Substitutions in a nanobody designed against S-adenosylmethionine decarboxylase

The target was the S-adenosylmethionine decarboxylase proenzyme of an Armatimonadota bacterium, the precursor of an enzyme of polyamine synthesis. The sequence used may represent a single domain.

Target sequence: MPTQSTTPINGKGVGRQLIMECWECNDKIYSREAIEEALREAVRRANATLLATYVHEFEPYGVSAVAVNAESHIFIHTWPEMGYIAFDAFTCGDHAIPEEAARVIKEVFQPRRVKTYELLRGHWP

Starting nanobody sequence: EVQLVESGGGVVQPGGSLRLSCAASGSIFNVLVMAWYRQAPGKQRELVALISRSGVIKSADSVKGRFTISRVNAKDTVYLQMNSLRPEDTALYYCYMSGYPDDRFYQYWGQGTLVTVSS

In silico complex, binder last:
Amino acid sequence: MPTQSTTPINGKGVGRQLIMECWECNDKIYSREAIEEALREAVRRANATLLATYVHEFEPYGVSAVAVNAESHIFIHTWPEMGYIAFDAFTCGDHAIPEEAARVIKEVFQPRRVKTYELLRGHWP
Amino acid sequence: EVQLVESGGGVVQPGGSLRLSCAASGSIFNVLVMAWYRQAPGKQRELVALISRSGVIKSADSVKGRFTISRVNAKDTVYLQMNSLRPEDTALYYCYMSGYPDDRFYQYWGQGTLVTVSS
Repeated sequence: MPTQSTTPINGKGVGRQLIMECWECNDKIYSREAIEEALREAVRRANATLLATYVHEFEPYGVSAVAVNAESHIFIHTWPEMGYIAFDAFTCGDHAIPEEAARVIKEVFQPRRVKTYELLRGHWP
Repeated sequence: EVQLVESGGGVVQPGGSLRLSCAASGSIFNVLVMAWYRQAPGKQRELVALISRSGVIKSADSVKGRFTISRVNAKDTVYLQMNSLRPEDTALYYCYMSGYPDDRFYQYWGQGTLVTVSS
């Protein structure tokens, strides 16, 4: 009779959320086009499958951009008056590389100061 | 501490022009944004125009084609050239600057300069 193991594989929950604060970004932060291009490249570099995007421009400035991926999402929110980007990438599974998405944001907007946090999601309490 | 000092306000007839100036009383290191806001009596303060360090400009639709913002980075100075003035442009005009003079974000506001466009 075969036996079954109930031991969880590594016990890591459902996914990882990478949160990144970008301060003193360059002036591409004002460009909807640059933000949307960076969002699409971030999905590609993270090895994620893009399903849909939405980009909203606020008055007088600021952009919210989201990518919905088969594996999760990537969000970019900008405050150009502060040179600030709030970025997050939530990924499920082992194939997606949210650190590569964060790298794209840093390459495009060249923040002078960055802080990065990681949350592990869906852990059984 | 550092104060923003506006000048150039006054009374002008419709169709006239004014040039507002604003300078910091001392050095503000690392200014990212300079802007002009205005507030008419009984109304909310609104952005008139802003200009980034590299020259990116955003302006209110109500002033496009009539008002031009510019800045001189070396002098921490911002200007607003106001042409084709209308009575609805009457307001207190505030200078604004923001940036990172250290590793923190700071905002600076002027006292305001009054612009009156009277028919």

The site on the target combined helical residues (Asp27, Tyr30, Pro80, Glu81, Met82), strand residues (Trp23, Gly83, Arg113) and loop residues (Glu24, Pro60, Tyr61), mixing acidic side chains with aromatic and other nonpolar ones. The 119-residue nanobody met it with all three complementarity-determining regions (CDRs) and part of its framework. Residues are numbered sequentially along each chain, not by an antibody convention.

All structures and changes in binding described here were computed, and none was measured. In each round, a script made substitutions in the nanobody that was best at the time, called the parent.

Round 1. Val56Ile + Phe105Tyr altered a CDR2 valine resting against the target's Asp27 and Tyr30 and a CDR3 phenylalanine lying on its Glu81 and Met82. The variant came out behind in the prediction. Both new residues kept those contacts, and Tyr105 added a hydrogen bond to the Glu81 backbone. The contacts did not explain the loss, and neither substitution could be singled out.

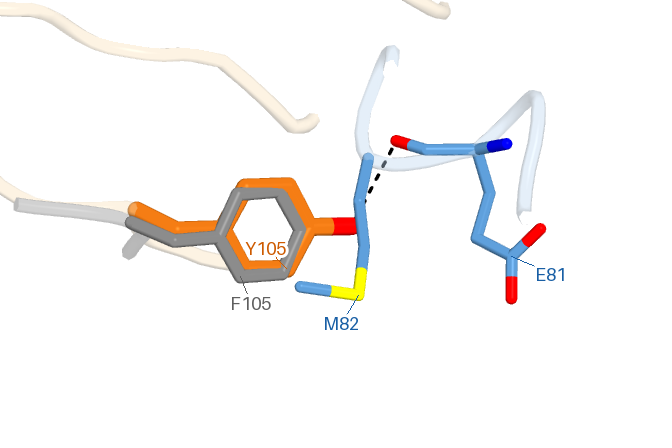
Phe105Tyr beside the target's Glu81 and Met82, with the old side chain in gray, the new one in orange and target residues in blue. Here and below, any dashes link polar atoms that lie close in one sampled model; a bond that most other predictions lack is treated as absent in the text.

Round 2. Arg53Lys exchanged a CDR2 arginine that only grazed the target's Glu24 and Asp27. The calculation found the two designs about level, and the parent was retained. Lysine brushed Asp27 alone, and keeping the charge at so peripheral a position probably changed little.

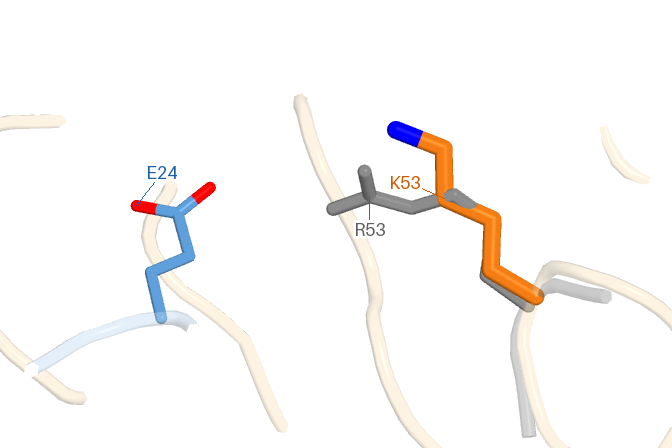
Arg53Lys near the target's Glu24.

Round 3. Ser54Asp + Ser98Ala + Tyr100Asn replaced residues that all formed hydrogen bonds with the target: Ser54 in CDR2 with Asp27, Ser98 in CDR3 with the Glu81 backbone, and Tyr100 in CDR3 with the Met82 backbone. Tyr100 also lay against Glu24. The combination was strongly disfavored by the calculation, which found no reliable binding arrangement. An acid beside Asp27, a lost hydroxyl and a lost ring were all plausible, but inseparable, causes.

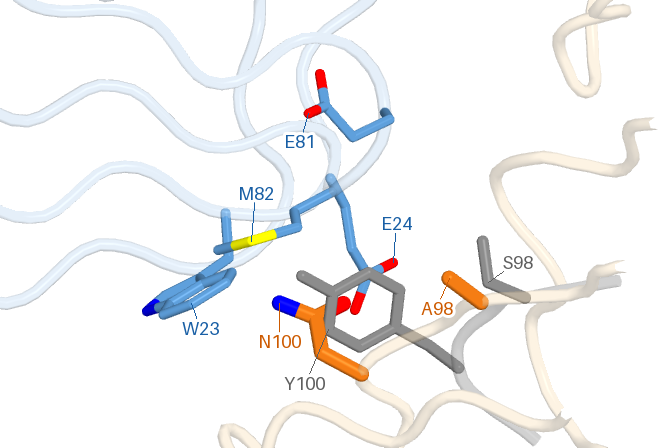
Ser98Ala and Tyr100Asn with the target's Trp23, Glu24, Glu81 and Met82.

Round 4. Ser98Trp put the largest side chain in place of the small serine bonded to the backbone of the target's Glu81. It fell far behind in the prediction, and the nanobody could not be placed with confidence. A serine reaching the target's main chain probably left little room for an indole ring.

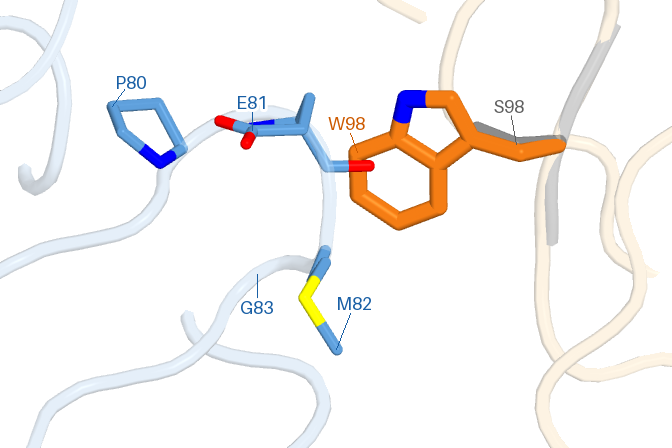
Ser98Trp, overlaid on the parent's pose, with target residues Pro80 to Gly83.

Round 5. Tyr100Gly removed the side chain from the residue that lay on the target's Glu24 and bonded to its Met82 backbone. The calculation disfavored this heavily and gave no dependable complex. Loss of the ring's packing, together with glycine's added flexibility in CDR3, was the likely reason.

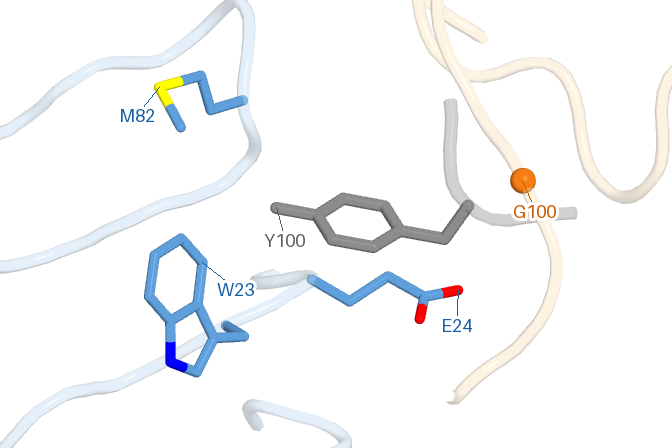
Tyr100Gly, overlaid on the parent's pose, with the target's Trp23, Glu24 and Met82.

Round 6. Asn30Tyr + Leu50Val + Tyr100Arg changed a CDR1 asparagine hydrogen-bonded to the target's Glu24, a CDR2 leucine lying against its Tyr30 and Tyr61, and again the tyrosine between Glu24 and Met82. The variant came out far behind in the prediction, with no credible pose. Every CDR had been disturbed at once, so the cause could not be assigned.

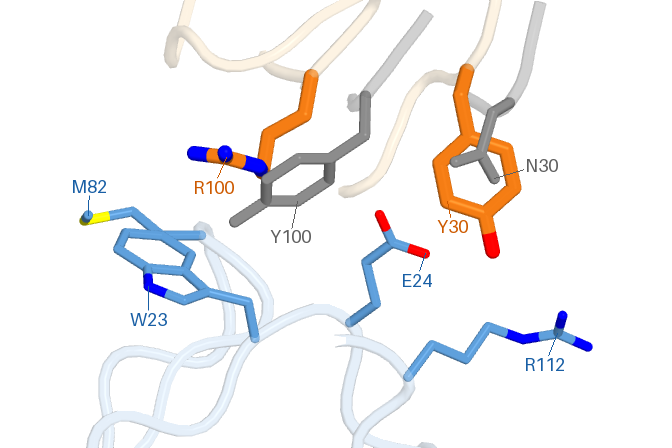
Asn30Tyr and Tyr100Arg among the target's Trp23, Glu24, Met82 and Arg112.

Round 7. Ser98His offered a polar ring in place of the serine bonded to the target's Glu81 backbone. It too was strongly disfavored by the calculation, and its placement was uncertain. Since histidine can form hydrogen bonds, the result suggested that polarity was not enough and that size or geometry mattered here.

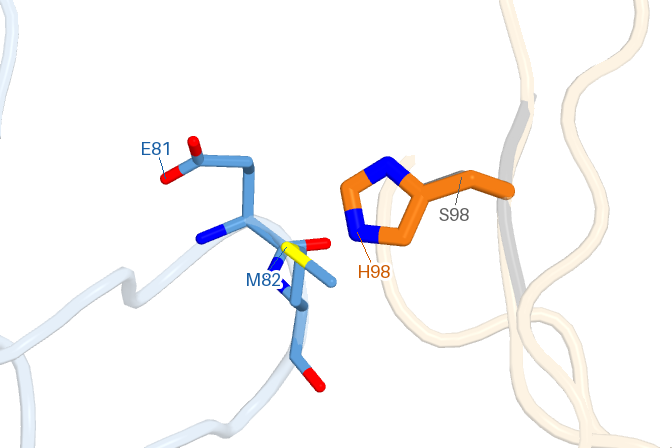
Ser98His, overlaid on the parent's pose, beside the target's Glu81 and Met82.

Round 8. Asn30Arg + Leu32Lys introduced positive charges at CDR1 positions that met the target's Glu24, the asparagine by a hydrogen bond and the leucine by packing. The prediction put the pair far behind the parent and yielded no trustworthy pose. Despite the nearby acid, these long side chains may have fitted poorly or been repelled by the target's Arg112.

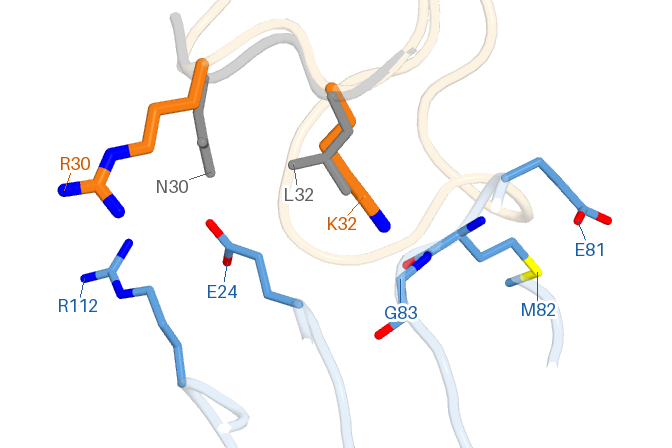
Asn30Arg and Leu32Lys, overlaid on the parent's pose, with the target's Glu24, Glu81, Met82 and Arg112.

Round 9. Asn30Tyr, this time alone, replaced the asparagine bonded to the target's Glu24. The calculation disfavored it by a wide margin, again without a settled pose. This substitution was thus sufficient for a large predicted loss in this parent, perhaps because the ring could not reproduce the short amide's bond.

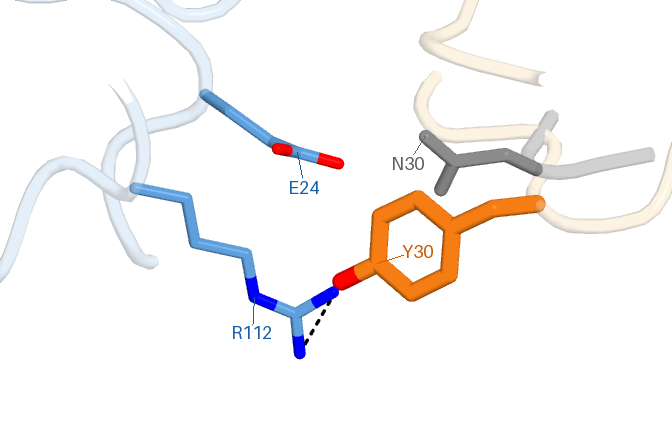
Asn30Tyr near the target's Glu24 and Arg112.

Round 10. Phe29Ser + Val56Tyr + Pro101Asp changed the valine on the target's Asp27 and Tyr30, along with a CDR1 and a CDR3 residue that had no persistent target contact. The variant came out ahead in the prediction and became the parent. Tyr56 kept the valine's partners, positions 29 and 101 stayed out of contact, and the nanobody's Ser52 lost its packing on Tyr30. A broad ring may have covered that helix better, although indirect effects of the other substitutions could equally have contributed.

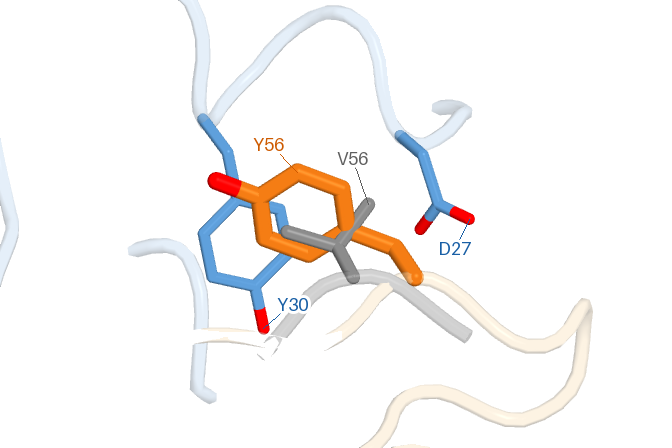
Val56Tyr against the target's Asp27 and Tyr30.

Round 11. Ser54Tyr + Tyr56His replaced the serine bonded to the target's Asp27 and the newly installed tyrosine on Asp27 and Tyr30. The pair was strongly disfavored by the calculation. Tyr54 lay against Asn26 and Asp27 without the hydrogen bond, and His56 touched only Tyr30. The nanobody's Ser52 and Lys58 gained packing, but its framework residues Tyr37 and Leu47 lost hold of Tyr61, and its Leu50 left Tyr30. These scattered changes suggested that the whole nanobody had shifted, possibly displaced by bulk at position 54.

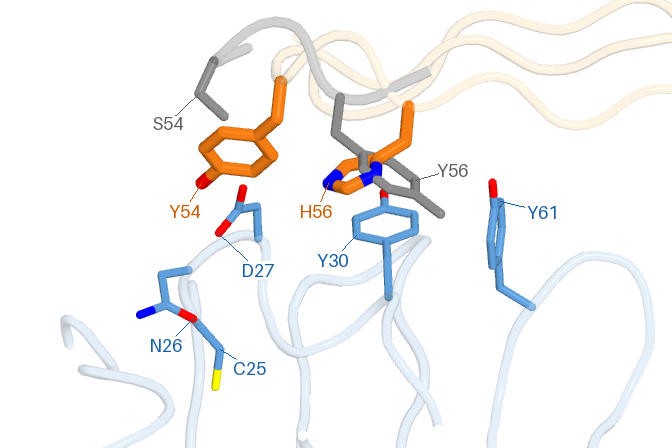
Ser54Tyr and Tyr56His with the target's Asn26, Asp27, Tyr30 and Tyr61.

Round 12. Ser54Arg + Tyr56Glu + Tyr100Arg placed charges at the same CDR2 positions, facing the target's Asp27 and Tyr30, and at the CDR3 tyrosine that now lay on both Glu24 and Met82. This variant finished far behind in the prediction, and no convincing complex emerged. Trading aromatic packing for charge, including an acid near Asp27, was a plausible explanation, though no substitution was isolated.

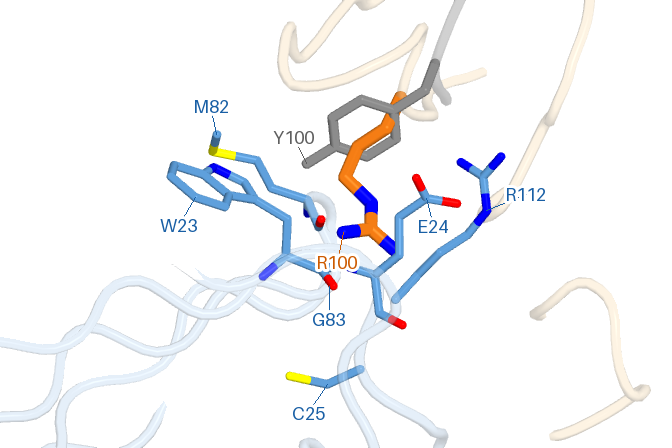
Tyr100Arg, overlaid on the parent's pose, with the target's Trp23, Glu24, Met82 and Arg112.

Round 13. Ser54Gly removed the hydroxyl that bonded to the target's Asp27. The calculation favored the substitution, and it was carried forward. Gly54 made only marginal contact with Asp27, so the serine's bond was evidently dispensable. Glycine may have eased the CDR2 turn or relieved crowding, consistent with the poor showing of every variant carrying a larger residue here.

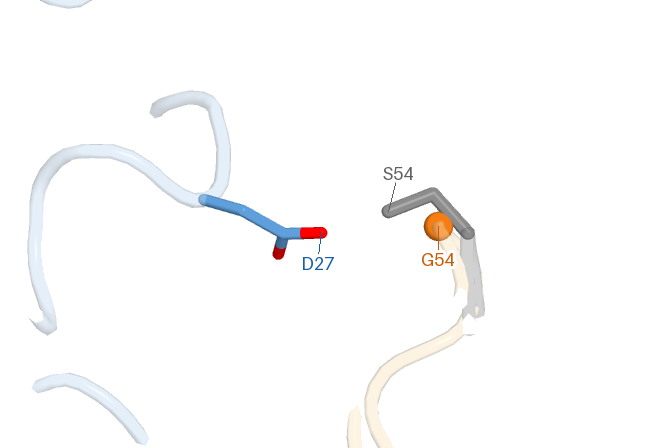
Ser54Gly beside the target's Asp27.

Round 14. Ile28Val + Val33Met altered two CDR1 residues, an isoleucine with no lasting target contact and a valine that touched only the target's Glu81. The variant came out ahead in the prediction and replaced the parent. Val28 remained out of contact, whereas Met33 reached Tyr30, Tyr61 and Pro80 as well as Glu81, and the nanobody's Ser52 regained its packing on Tyr30. The long, flexible methionine probably filled a largely nonpolar space that valine could not span, although it was not tested alone.

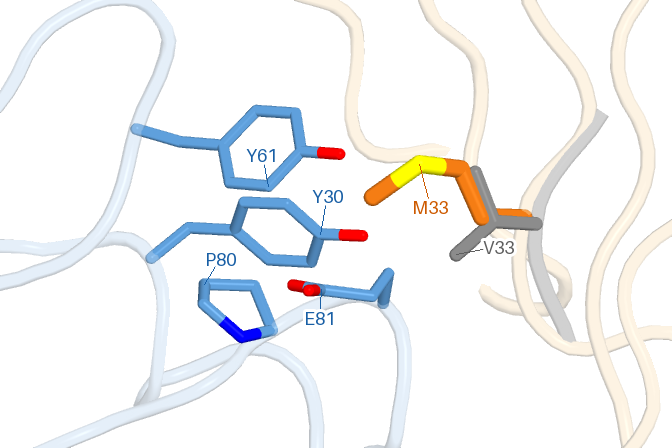
Val33Met among the target's Tyr30, Tyr61, Pro80 and Glu81.

Round 15. Asn30Tyr + Tyr100Ala + Phe105Met replaced the asparagine bonded to the target's Glu24, the tyrosine on Glu24 and Met82, and the phenylalanine on Glu81 and Met82. The combination was disfavored by the calculation, and the parent stood. The nanobody's Tyr30 packed against and hydrogen-bonded to the target's Arg112, Ala100 merely skimmed Trp23, Glu24 and Met82, and Met105 retained only Met82. Elsewhere, the nanobody's Lys58 gained a salt bridge to Glu59, and its Asp103 no longer sat close to the like-charged Glu24. These gains apparently did not offset the lost contacts. The setback was milder than in rounds 5 and 9, perhaps because the parent had improved or because alanine left room for the new tyrosine.

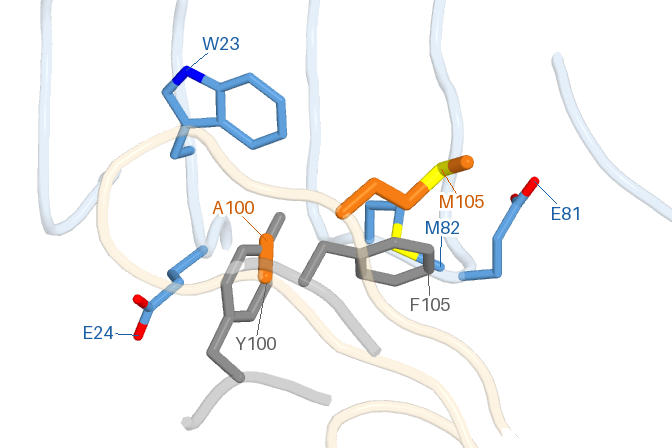
Tyr100Ala and Phe105Met with the target's Trp23, Glu24, Glu81 and Met82.

Round 16. Leu50Met + Gly55Ser + Phe105Ile changed the leucine on the target's Tyr30 and Tyr61, a CDR2 glycine at the edge of Asp27, and the phenylalanine on Glu81 and Met82. The prediction placed the variant far behind. Met50 lost Tyr61, Ser55 remained peripheral, and Ile105 exchanged Glu81 for Trp23. The nanobody's Leu47 gained packing on Tyr61, and its Gly54 and Tyr100 formed new hydrogen bonds, but Asn30 lost its bond to Glu24, Met33 left Pro80, and Tyr100 no longer packed on Met82. The new side chains, though similarly nonpolar at positions 50 and 105, seemed to have unsettled the fit across the site.

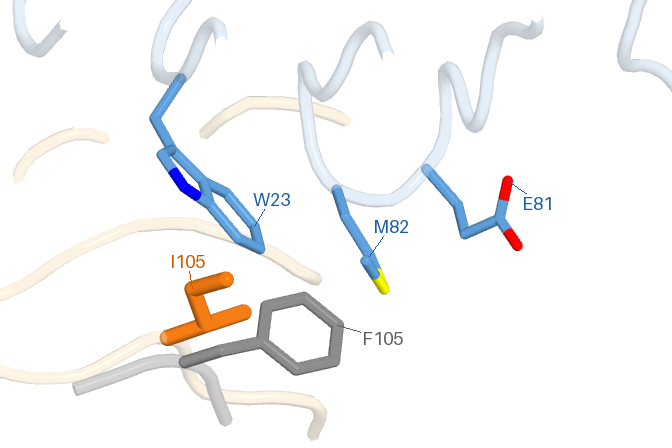
Phe105Ile with the target's Trp23, Glu81 and Met82.

The best design overall was that of round 14, carrying Ile28Val + Phe29Ser + Val33Met + Ser54Gly + Val56Tyr + Pro101Asp. It came out far ahead of the starting nanobody in the prediction, and its interface was modelled with confidence.

Final nanobody sequence: EVQLVESGGGVVQPGGSLRLSCAASGSVSNVLMMAWYRQAPGKQRELVALISRGGYIKSADSVKGRFTISRVNAKDTVYLQMNSLRPEDTALYYCYMSGYDDDRFYQYWGQGTLVTVSS

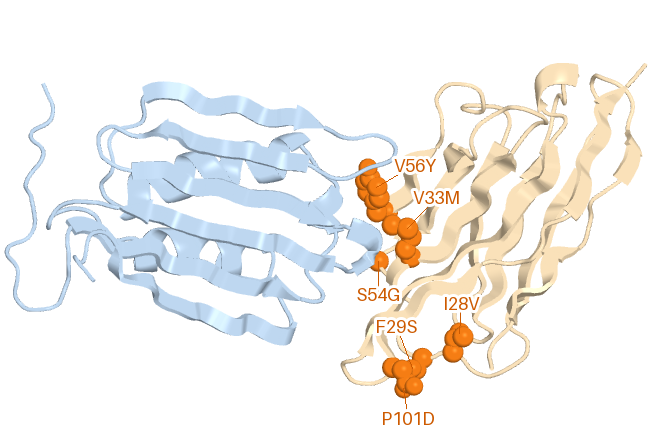
The final complex, with the target in pale blue, the nanobody in pale orange and the side chains that differ from the start as orange spheres.

Taken together, the predictions favored nonpolar and aromatic cover over the target's Tyr30, Tyr61 and Pro80, supplied by the nanobody's Met33, Leu50 and Tyr56, with framework Tyr37 bonded to Tyr61 and Leu47 against Pro60. Beside the target's Asp27, they favored glycine at position 54, while Ser52 kept a hydrogen bond to the acid. Around the target's Glu24, Glu81 and Met82, they favored compact polar residues at nanobody positions 30 and 98 and the original aromatic rings at 100 and 105, with Asp103 forming a salt bridge to the target's Arg113. The evidence was most direct for Asn30, Gly54, Ser98 and Tyr100, each examined by single substitution. The calculations argued against bulk at positions 30, 54 and 98 and against stripping the side chain from position 100. No variant that added positive charge opposite the target's acids was favored, and extra hydrogen bonds did not by themselves improve predicted binding.